# Substitutions in a minibinder against a Rikenellaceae acyl-CoA thioester hydrolase

The target was a YbgC/YbaW family acyl-CoA thioester hydrolase from Rikenellaceae.

Target sequence: MLNGNQYYMITTPIQLRFNDIDIQGHMYNGQYQHIFDLGKNEYFERVLGIEHMDGEQTVVTASSTTNFYVPVGMKDSIVIRTSIERVGTKSFTVFQQMVDRNTGTVKADSRTVLVGWNAVAKESFSIPDQWREKIEREEHFTE

Starting binder sequence: SYLVQFETQNYGGEYYYYFIILDLDTGEVYVIPADEDPDDFYDDDDDDFNFDKLLDVVEKALSQ

Predicted starting complex, target first:
Amino acid sequence: MLNGNQYYMITTPIQLRFNDIDIQGHMYNGQYQHIFDLGKNEYFERVLGIEHMDGEQTVVTASSTTNFYVPVGMKDSIVIRTSIERVGTKSFTVFQQMVDRNTGTVKADSRTVLVGWNAVAKESFSIPDQWREKIEREEHFTE
Amino acid sequence: SYLVQFETQNYGGEYYYYFIILDLDTGEVYVIPADEDPDDFYDDDDDDFNFDKLLDVVEKALSQ
Repeated sequence: MLNGNQYYMITTPIQLRFNDIDIQGHMYNGQYQHIFDLGKNEYFERVLGIEHMDGEQTVVTASSTTNFYVPVGMKDSIVIRTSIERVGTKSFTVFQQMVDRNTGTVKADSRTVLVGWNAVAKESFSIPDQWREKIEREEHFTE
Repeated sequence: SYLVQFETQNYGGEYYYYFIILDLDTGEVYVIPADEDPDDFYDDDDDDFNFDKLLDVVEKALSQ
């Protein structure tokens, strides 16, 4: 039986660019989270129905953990897999994998704690019930 | 005022921790090595991330 994360995760194909790669032929460390964010944006659109987060209803990253297993090179065919593994009161945790589509190798993974943020009032907010319901439906946390 | 992100990078068991700090008044971004790890910012009783504690730690450090 395959891991549910591999089949039920939102998958985002990534077109690598020359500027993503350093002189050693490896993706710059600073590019990993930028590319993971592309996966987050697709998740938010498809699951939460949010094309743009701005103003009074956005999120900010409170914490991010990245595990680097295998360097990403220019010839890799990269996809980002994105799921949400936990929803708390004011935060939720996004789990993502950077995977070579041809080999199935997980090059890196990331866990990001996002906090509801009102950029106008400059304060956090509790995760809306609407977001929680949509995430729980997508991720099948409970029956 | 500041917006703060805690970042952890793991390279084969070698862990690196940083604060990434955005000055909301100037738009400037600072990256500062941290002595803390991410567990320091979770509430013990509900296992939720304590964003206010993160902000407080960094604001106190920057005011000195």

All structures and outcomes were computed by a prediction model rather than measured, and real binding may differ.

## Trial 1: Positions 1 and 48

Two binder substitutions, S to K at position 1 and D to K at position 48, were predicted to be severely damaging, so the starting design remained the baseline. S1 had no stable target contact, whereas D48, in a binder loop, lay against target G88 and hydrogen-bonded to S91 and the T89 backbone. The variant could not be placed reliably on the target. Lysine's side chain cannot accept hydrogen bonds as aspartate's does, making position 48 the likelier cause.

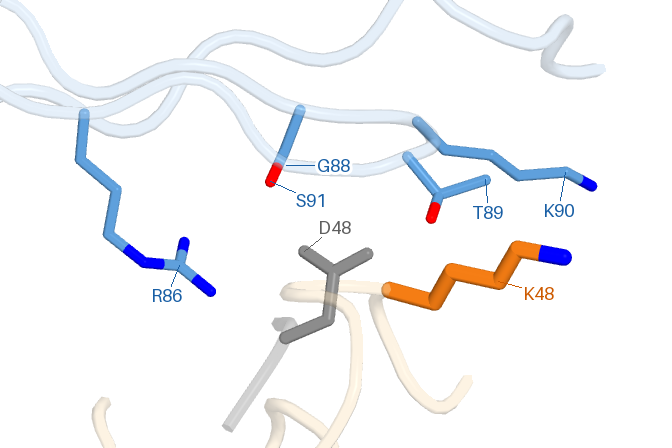
D to K at position 48, overlaid on the earlier pose, with the old side chain gray, the new one orange and target R86 and G88 to S91 blue. Each close-up shows one of several predicted models, with close polar atoms joined by dashes; the description keeps to bonds found in a majority of the models.

## Trial 2: Position 5

Q to R at position 5, in the binder's first strand, was predicted to be tolerated and was not carried forward. Both side chains rested against target T61. Arginine formed no salt bridge, which suggested that its charge had little to offer here.

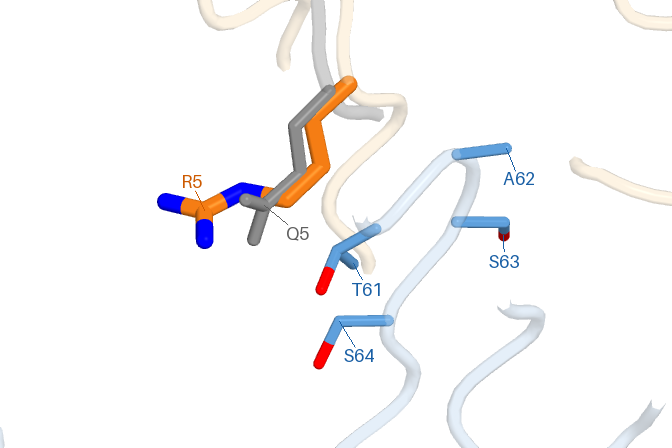
Q to R at position 5, beside target T61 to S64.

## Trial 3: Position 48

With D to H at position 48, computed binding went down sharply, and the baseline was retained. Histidine kept none of aspartate's contacts with target G88, T89 and S91. Binder F6 also lost contact with target S63, although binder D47 settled against target R86. This single substitution suggested that a ring fitted poorly where the compact aspartate had engaged the target loop.

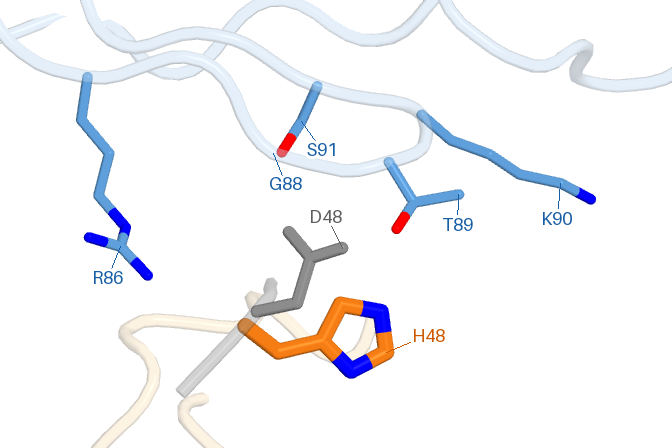
D to H at position 48, with target R86 and G88 to S91.

## Trial 4: Positions 10 and 49

N to L at position 10 and F to I at position 49 were predicted to diminish binding greatly and were discarded. In the binder's first strand, N10 had formed backbone hydrogen bonds with target T66 and F68, plus a hydrogen bond to N67. Binder loop residue F49 had covered target A62, S63 and V113. No reliable binding arrangement emerged for the variant; losing the polar amide, the flat aromatic ring or both could have been responsible.

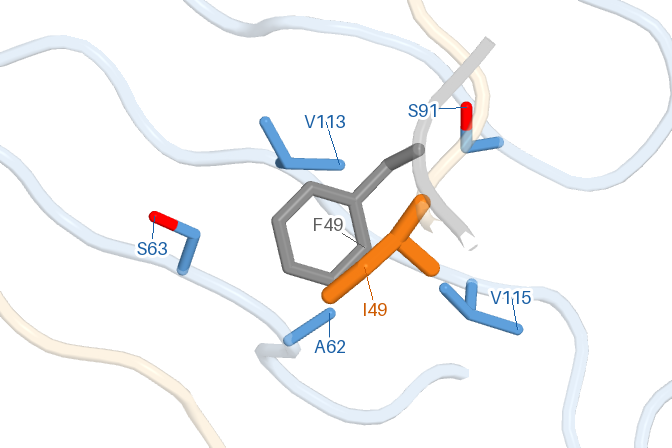
F to I at position 49, overlaid on the earlier pose near target A62, S63 and V113.

## Trial 5: Positions 8 and 49

The predicted effect of T to V at position 8 with F to I at position 49 was strongly negative, and neither was kept. Binder strand residue T8 had paired with the backbone of target S64 and T66 and touched T65. Again, the variant's placement was uncertain. Valine preserves threonine's branched shape and suits strands, so suspicion fell on the isoleucine shared with trial 4, although neither trial isolated it.

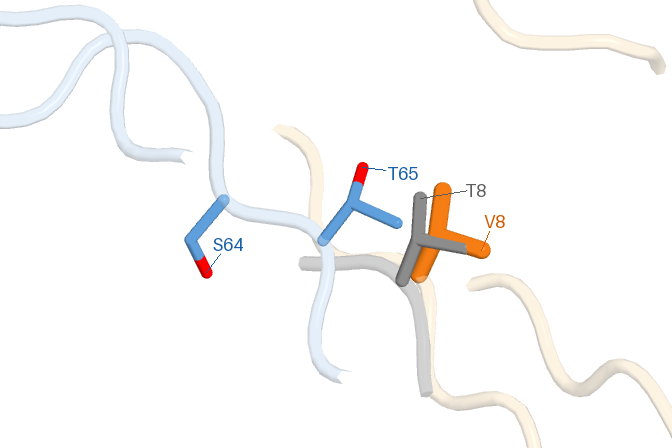
T to V at position 8, beside target S64 and T65.

## Trial 6: Positions 10 and 48

N to S at position 10 and D to W at position 48 were predicted to be highly damaging, leaving the baseline unchanged. Serine preserved the backbone pairing with target T66 and F68 and still touched N67, but without a hydrogen bond to it. Tryptophan made no lasting target contact, and binder F6 and D47 lost their links to target S63 and R86, respectively. As with histidine, bulk at position 48 was a plausible cause, though serine may have contributed.

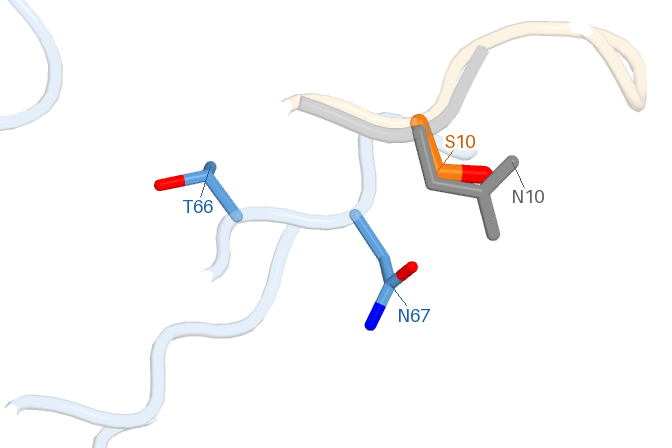
N to S at position 10, beside target T66 and N67.

## Trial 7: Positions 42 and 51

Y to F at position 42 and F to Y at position 51 were predicted to boost binding, and both entered the baseline. In a binder loop, Y42 had only grazed target V113, whereas F42 rested against it, perhaps because a ring without a hydroxyl better suited that nonpolar side chain. In the binder helix, Y51 kept phenylalanine's contact with target A62 and also reached the aromatic W117.

Binder D48 and F49 each gained a hydrogen bond with target S91, while binder Y11 lost its close fit against target N29. The contributions of the two substitutions could not be separated.

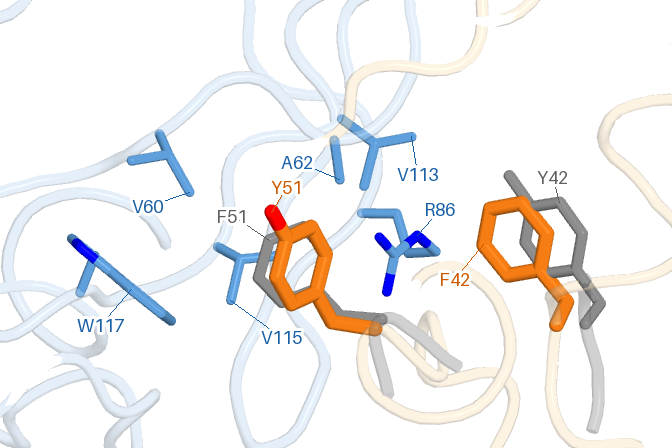
Y to F at position 42 and F to Y at position 51, with target residues including A62, V113 and W117.

## Trial 8: Positions 47 and 54

After D to N at position 47 and L to R at position 54, computed binding went down steeply, and the pair was dropped. Binder loop residue D47 had made a backbone hydrogen bond to target R86; asparagine only brushed T89 and K90. In the binder helix, arginine lost leucine's marginal contact with target A62.

Binder F6, F42 and D48 lost contact with target S63, V113 and G88, respectively. New contacts, including salt bridges from binder D25 and D48 to target K122 and K90, apparently did not compensate.

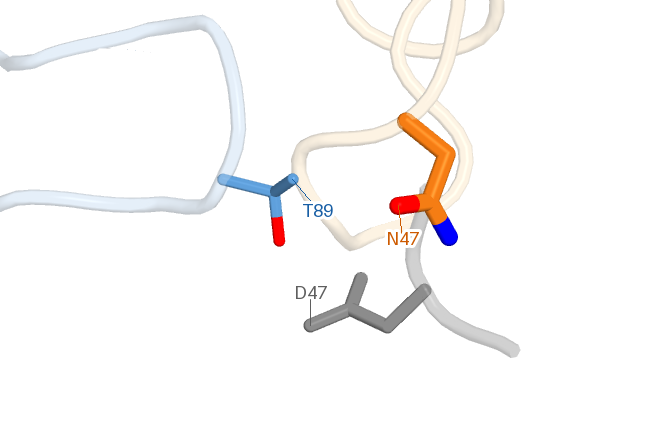
D to N at position 47 near target T89, with the old binder overlaid on the new pose.

## Trial 9: Position 6

F to L at position 6 was predicted to be advantageous and was carried forward. This strand residue kept its backbone hydrogen bonds with target A62 and S64 but no longer leaned on S63. Binder Q5 and L54 gained contact with target A62, and binder Y11 again lay against target N29, while binder D47 lost its hydrogen bond to target R86. The smaller side chain may have let its neighbors sit closer to the target.

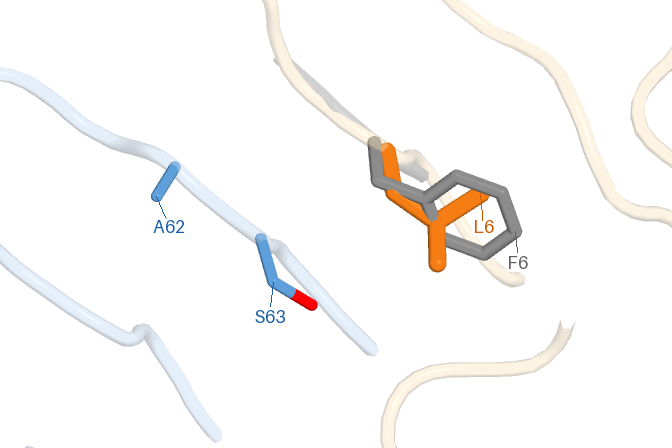
F to L at position 6, beside target A62 and S63.

## Trial 10: Position 48

D to T at position 48 left computed binding essentially unchanged, so aspartate stayed. Threonine maintained hydrogen bonds to the backbone of target T89 and K90, lost those to S91, and lay against K90 instead of G88 and T89. Binder D46 gained a backbone hydrogen bond with target T89, and binder D47 a salt bridge with target R86. A small hydroxyl-bearing residue thus seemed able to replace aspartate, possibly helped by these neighbors.

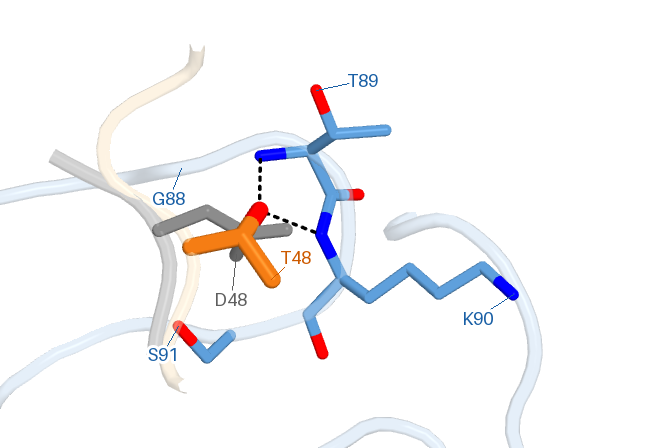
D to T at position 48, with target G88 to S91.

## Trial 11: Positions 48 and 49

D to E at position 48 and F to Y at position 49 had a negative predicted effect and were not adopted. Glutamate still hydrogen-bonded to target T89, K90 and S91 but no longer nestled against G88 and T89. Tyrosine covered target A62, S63 and V113 but lost the backbone hydrogen bond to S91. Binder D47 engaged target R86, while binder F42 left target V113. Either longer side chain may have disturbed the loop's fit.

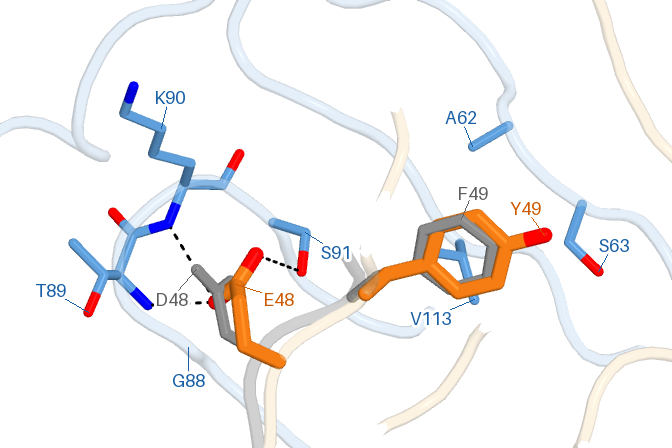
D to E at position 48 and F to Y at position 49, with target A62, S63, G88 to S91 and V113.

## Trial 12: Position 48

D to S at position 48 was predicted to be tolerated, and the baseline stood. Like threonine, serine kept the hydrogen bonds to the target T89 and K90 backbone and lost those to S91, while binder D47 formed a salt bridge with target R86. Small size and hydrogen bonding therefore appeared more important at position 48 than negative charge.

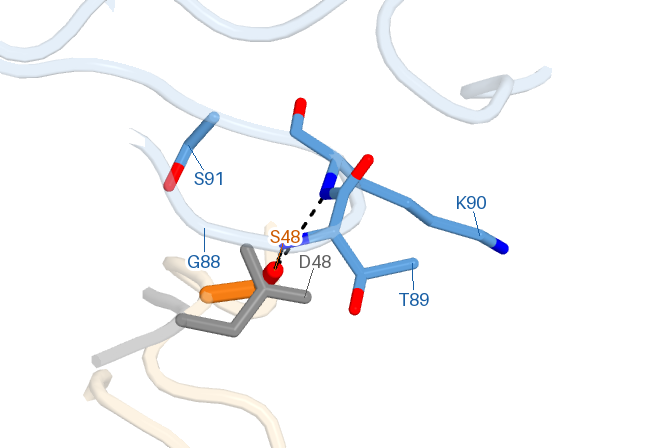
D to S at position 48, with target G88 to S91.

## Trial 13: Positions 4 and 52

With V to A at position 4 and D to E at position 52, computed binding went up, and the variant became the baseline. In the binder strand, valine and alanine alike only skimmed target T61 and A62. In the helix, D52 had lacked a stable partner, whereas the longer E52 hydrogen-bonded to target S124. Binder Y51 also gained steady contact with target V60 and W117. Glutamate's reach offered one explanation, but a benefit from the smaller alanine could not be excluded.

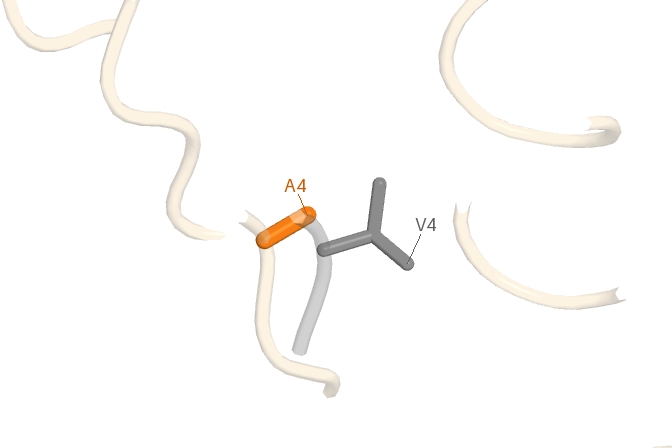
V to A at position 4, with no target residue near enough to be drawn.

## Trial 14: Position 37

The predicted effect of D to S at position 37 was neutral, and the substitution was not retained. Neither residue at this binder loop position made persistent contact with the target, consistent with a site outside the interface.

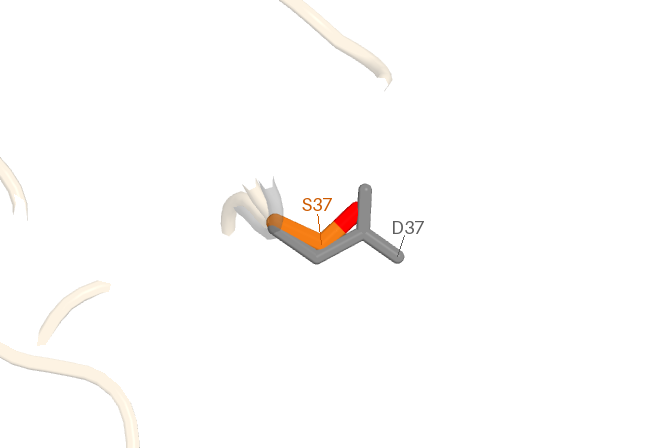
D to S at position 37, with no target residue close enough to show.

## Trial 15: Positions 49 and 52

F to W at position 49 and E to F at position 52 were predicted to diminish binding markedly and were set aside. Tryptophan preserved the contacts with target A62, S63, S91 and V113, but binder F42 lost its hold on V113, possibly crowded out by the larger ring. At position 52, a hydrogen bond to target S124 gave way to contact with W117. Either change could have caused the decline.

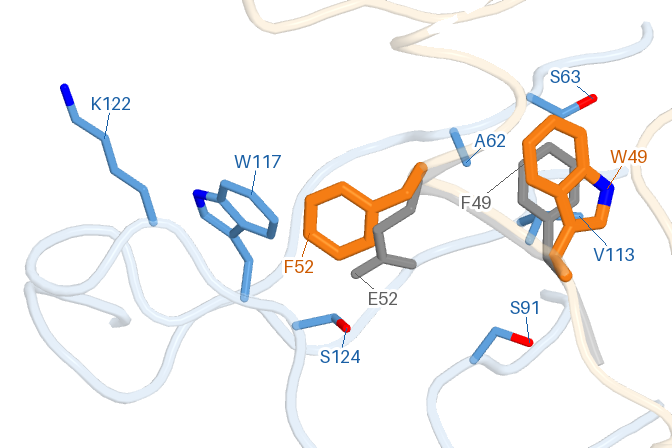
F to W at position 49 and E to F at position 52, with target residues including A62, V113, W117 and S124.

## Trial 16: Positions 7 and 49

E to Q at position 7 and F to R at position 49 were predicted to be severely damaging, and the baseline was kept. Strand position 7 had only glancing target contacts before and after. Arginine lost all of phenylalanine's contacts, probably because a charged side chain suited the largely nonpolar patch poorly. Binder F42 shifted from target V113 to S63, binder D48 released target T89, and binder D47 engaged target K90. This rearrangement implicated position 49 without isolating it.

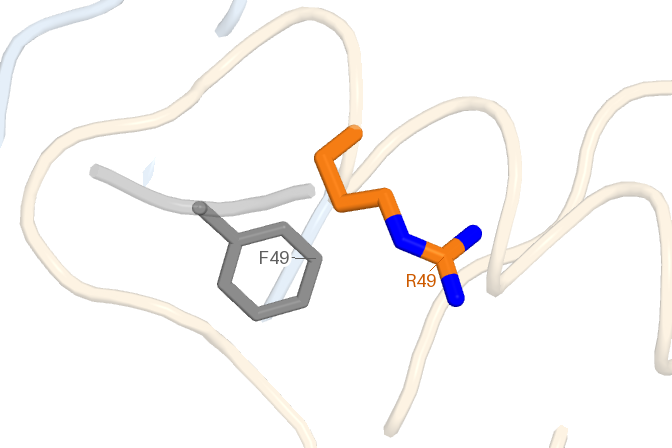
F to R at position 49, with the old binder overlaid on the new pose and no target residue near enough to be drawn.

## Final design

The best design came from trial 13 and was predicted to bind far better than the starting design. It carried V to A at position 4, F to L at position 6, Y to F at position 42, F to Y at position 51 and D to E at position 52.

Final binder sequence: SYLAQLETQNYGGEYYYYFIILDLDTGEVYVIPADEDPDDFFDDDDDDFNYEKLLDVVEKALSQ

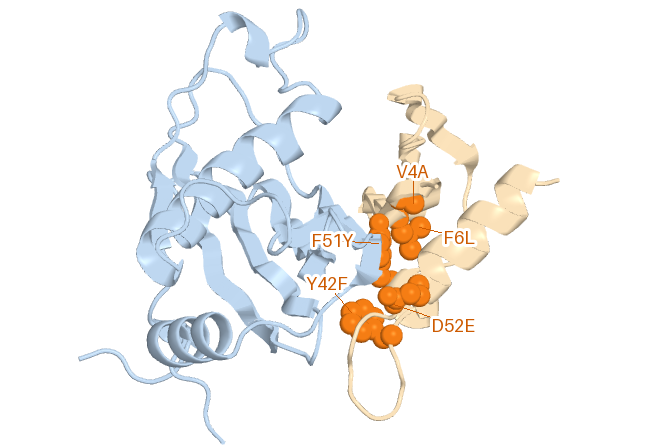
The final complex, with the target pale blue, the binder pale orange and side chains differing from the start as orange spheres.

## What the predictions favored

The predictions favored a binder strand whose positions 6, 8 and 10 paired with the backbone of target A62, S64, T66 and F68. Leucine was preferred to phenylalanine at position 6, and asparagine at position 10 added a hydrogen bond to target N67.

At binder position 48, they favored a small hydrogen-bond acceptor facing the backbone of target T89 and K90: aspartate, threonine or serine. Histidine was strongly disfavored, and variants containing lysine, tryptophan or glutamate also fared worse.

Over target A62, S63 and V113, phenylalanine was the best-supported choice at binder position 49. Isoleucine, tyrosine, tryptophan and arginine appeared worth avoiding, although each was tested alongside another substitution. Also on paired evidence, the predictions favored binder F42 against target V113, binder Y51 across the nonpolar surface of target V60, A62, V115 and W117, and binder E52 reaching target S124. They disfavored variants that pulled binder F42 away from target V113, even when new salt bridges formed elsewhere.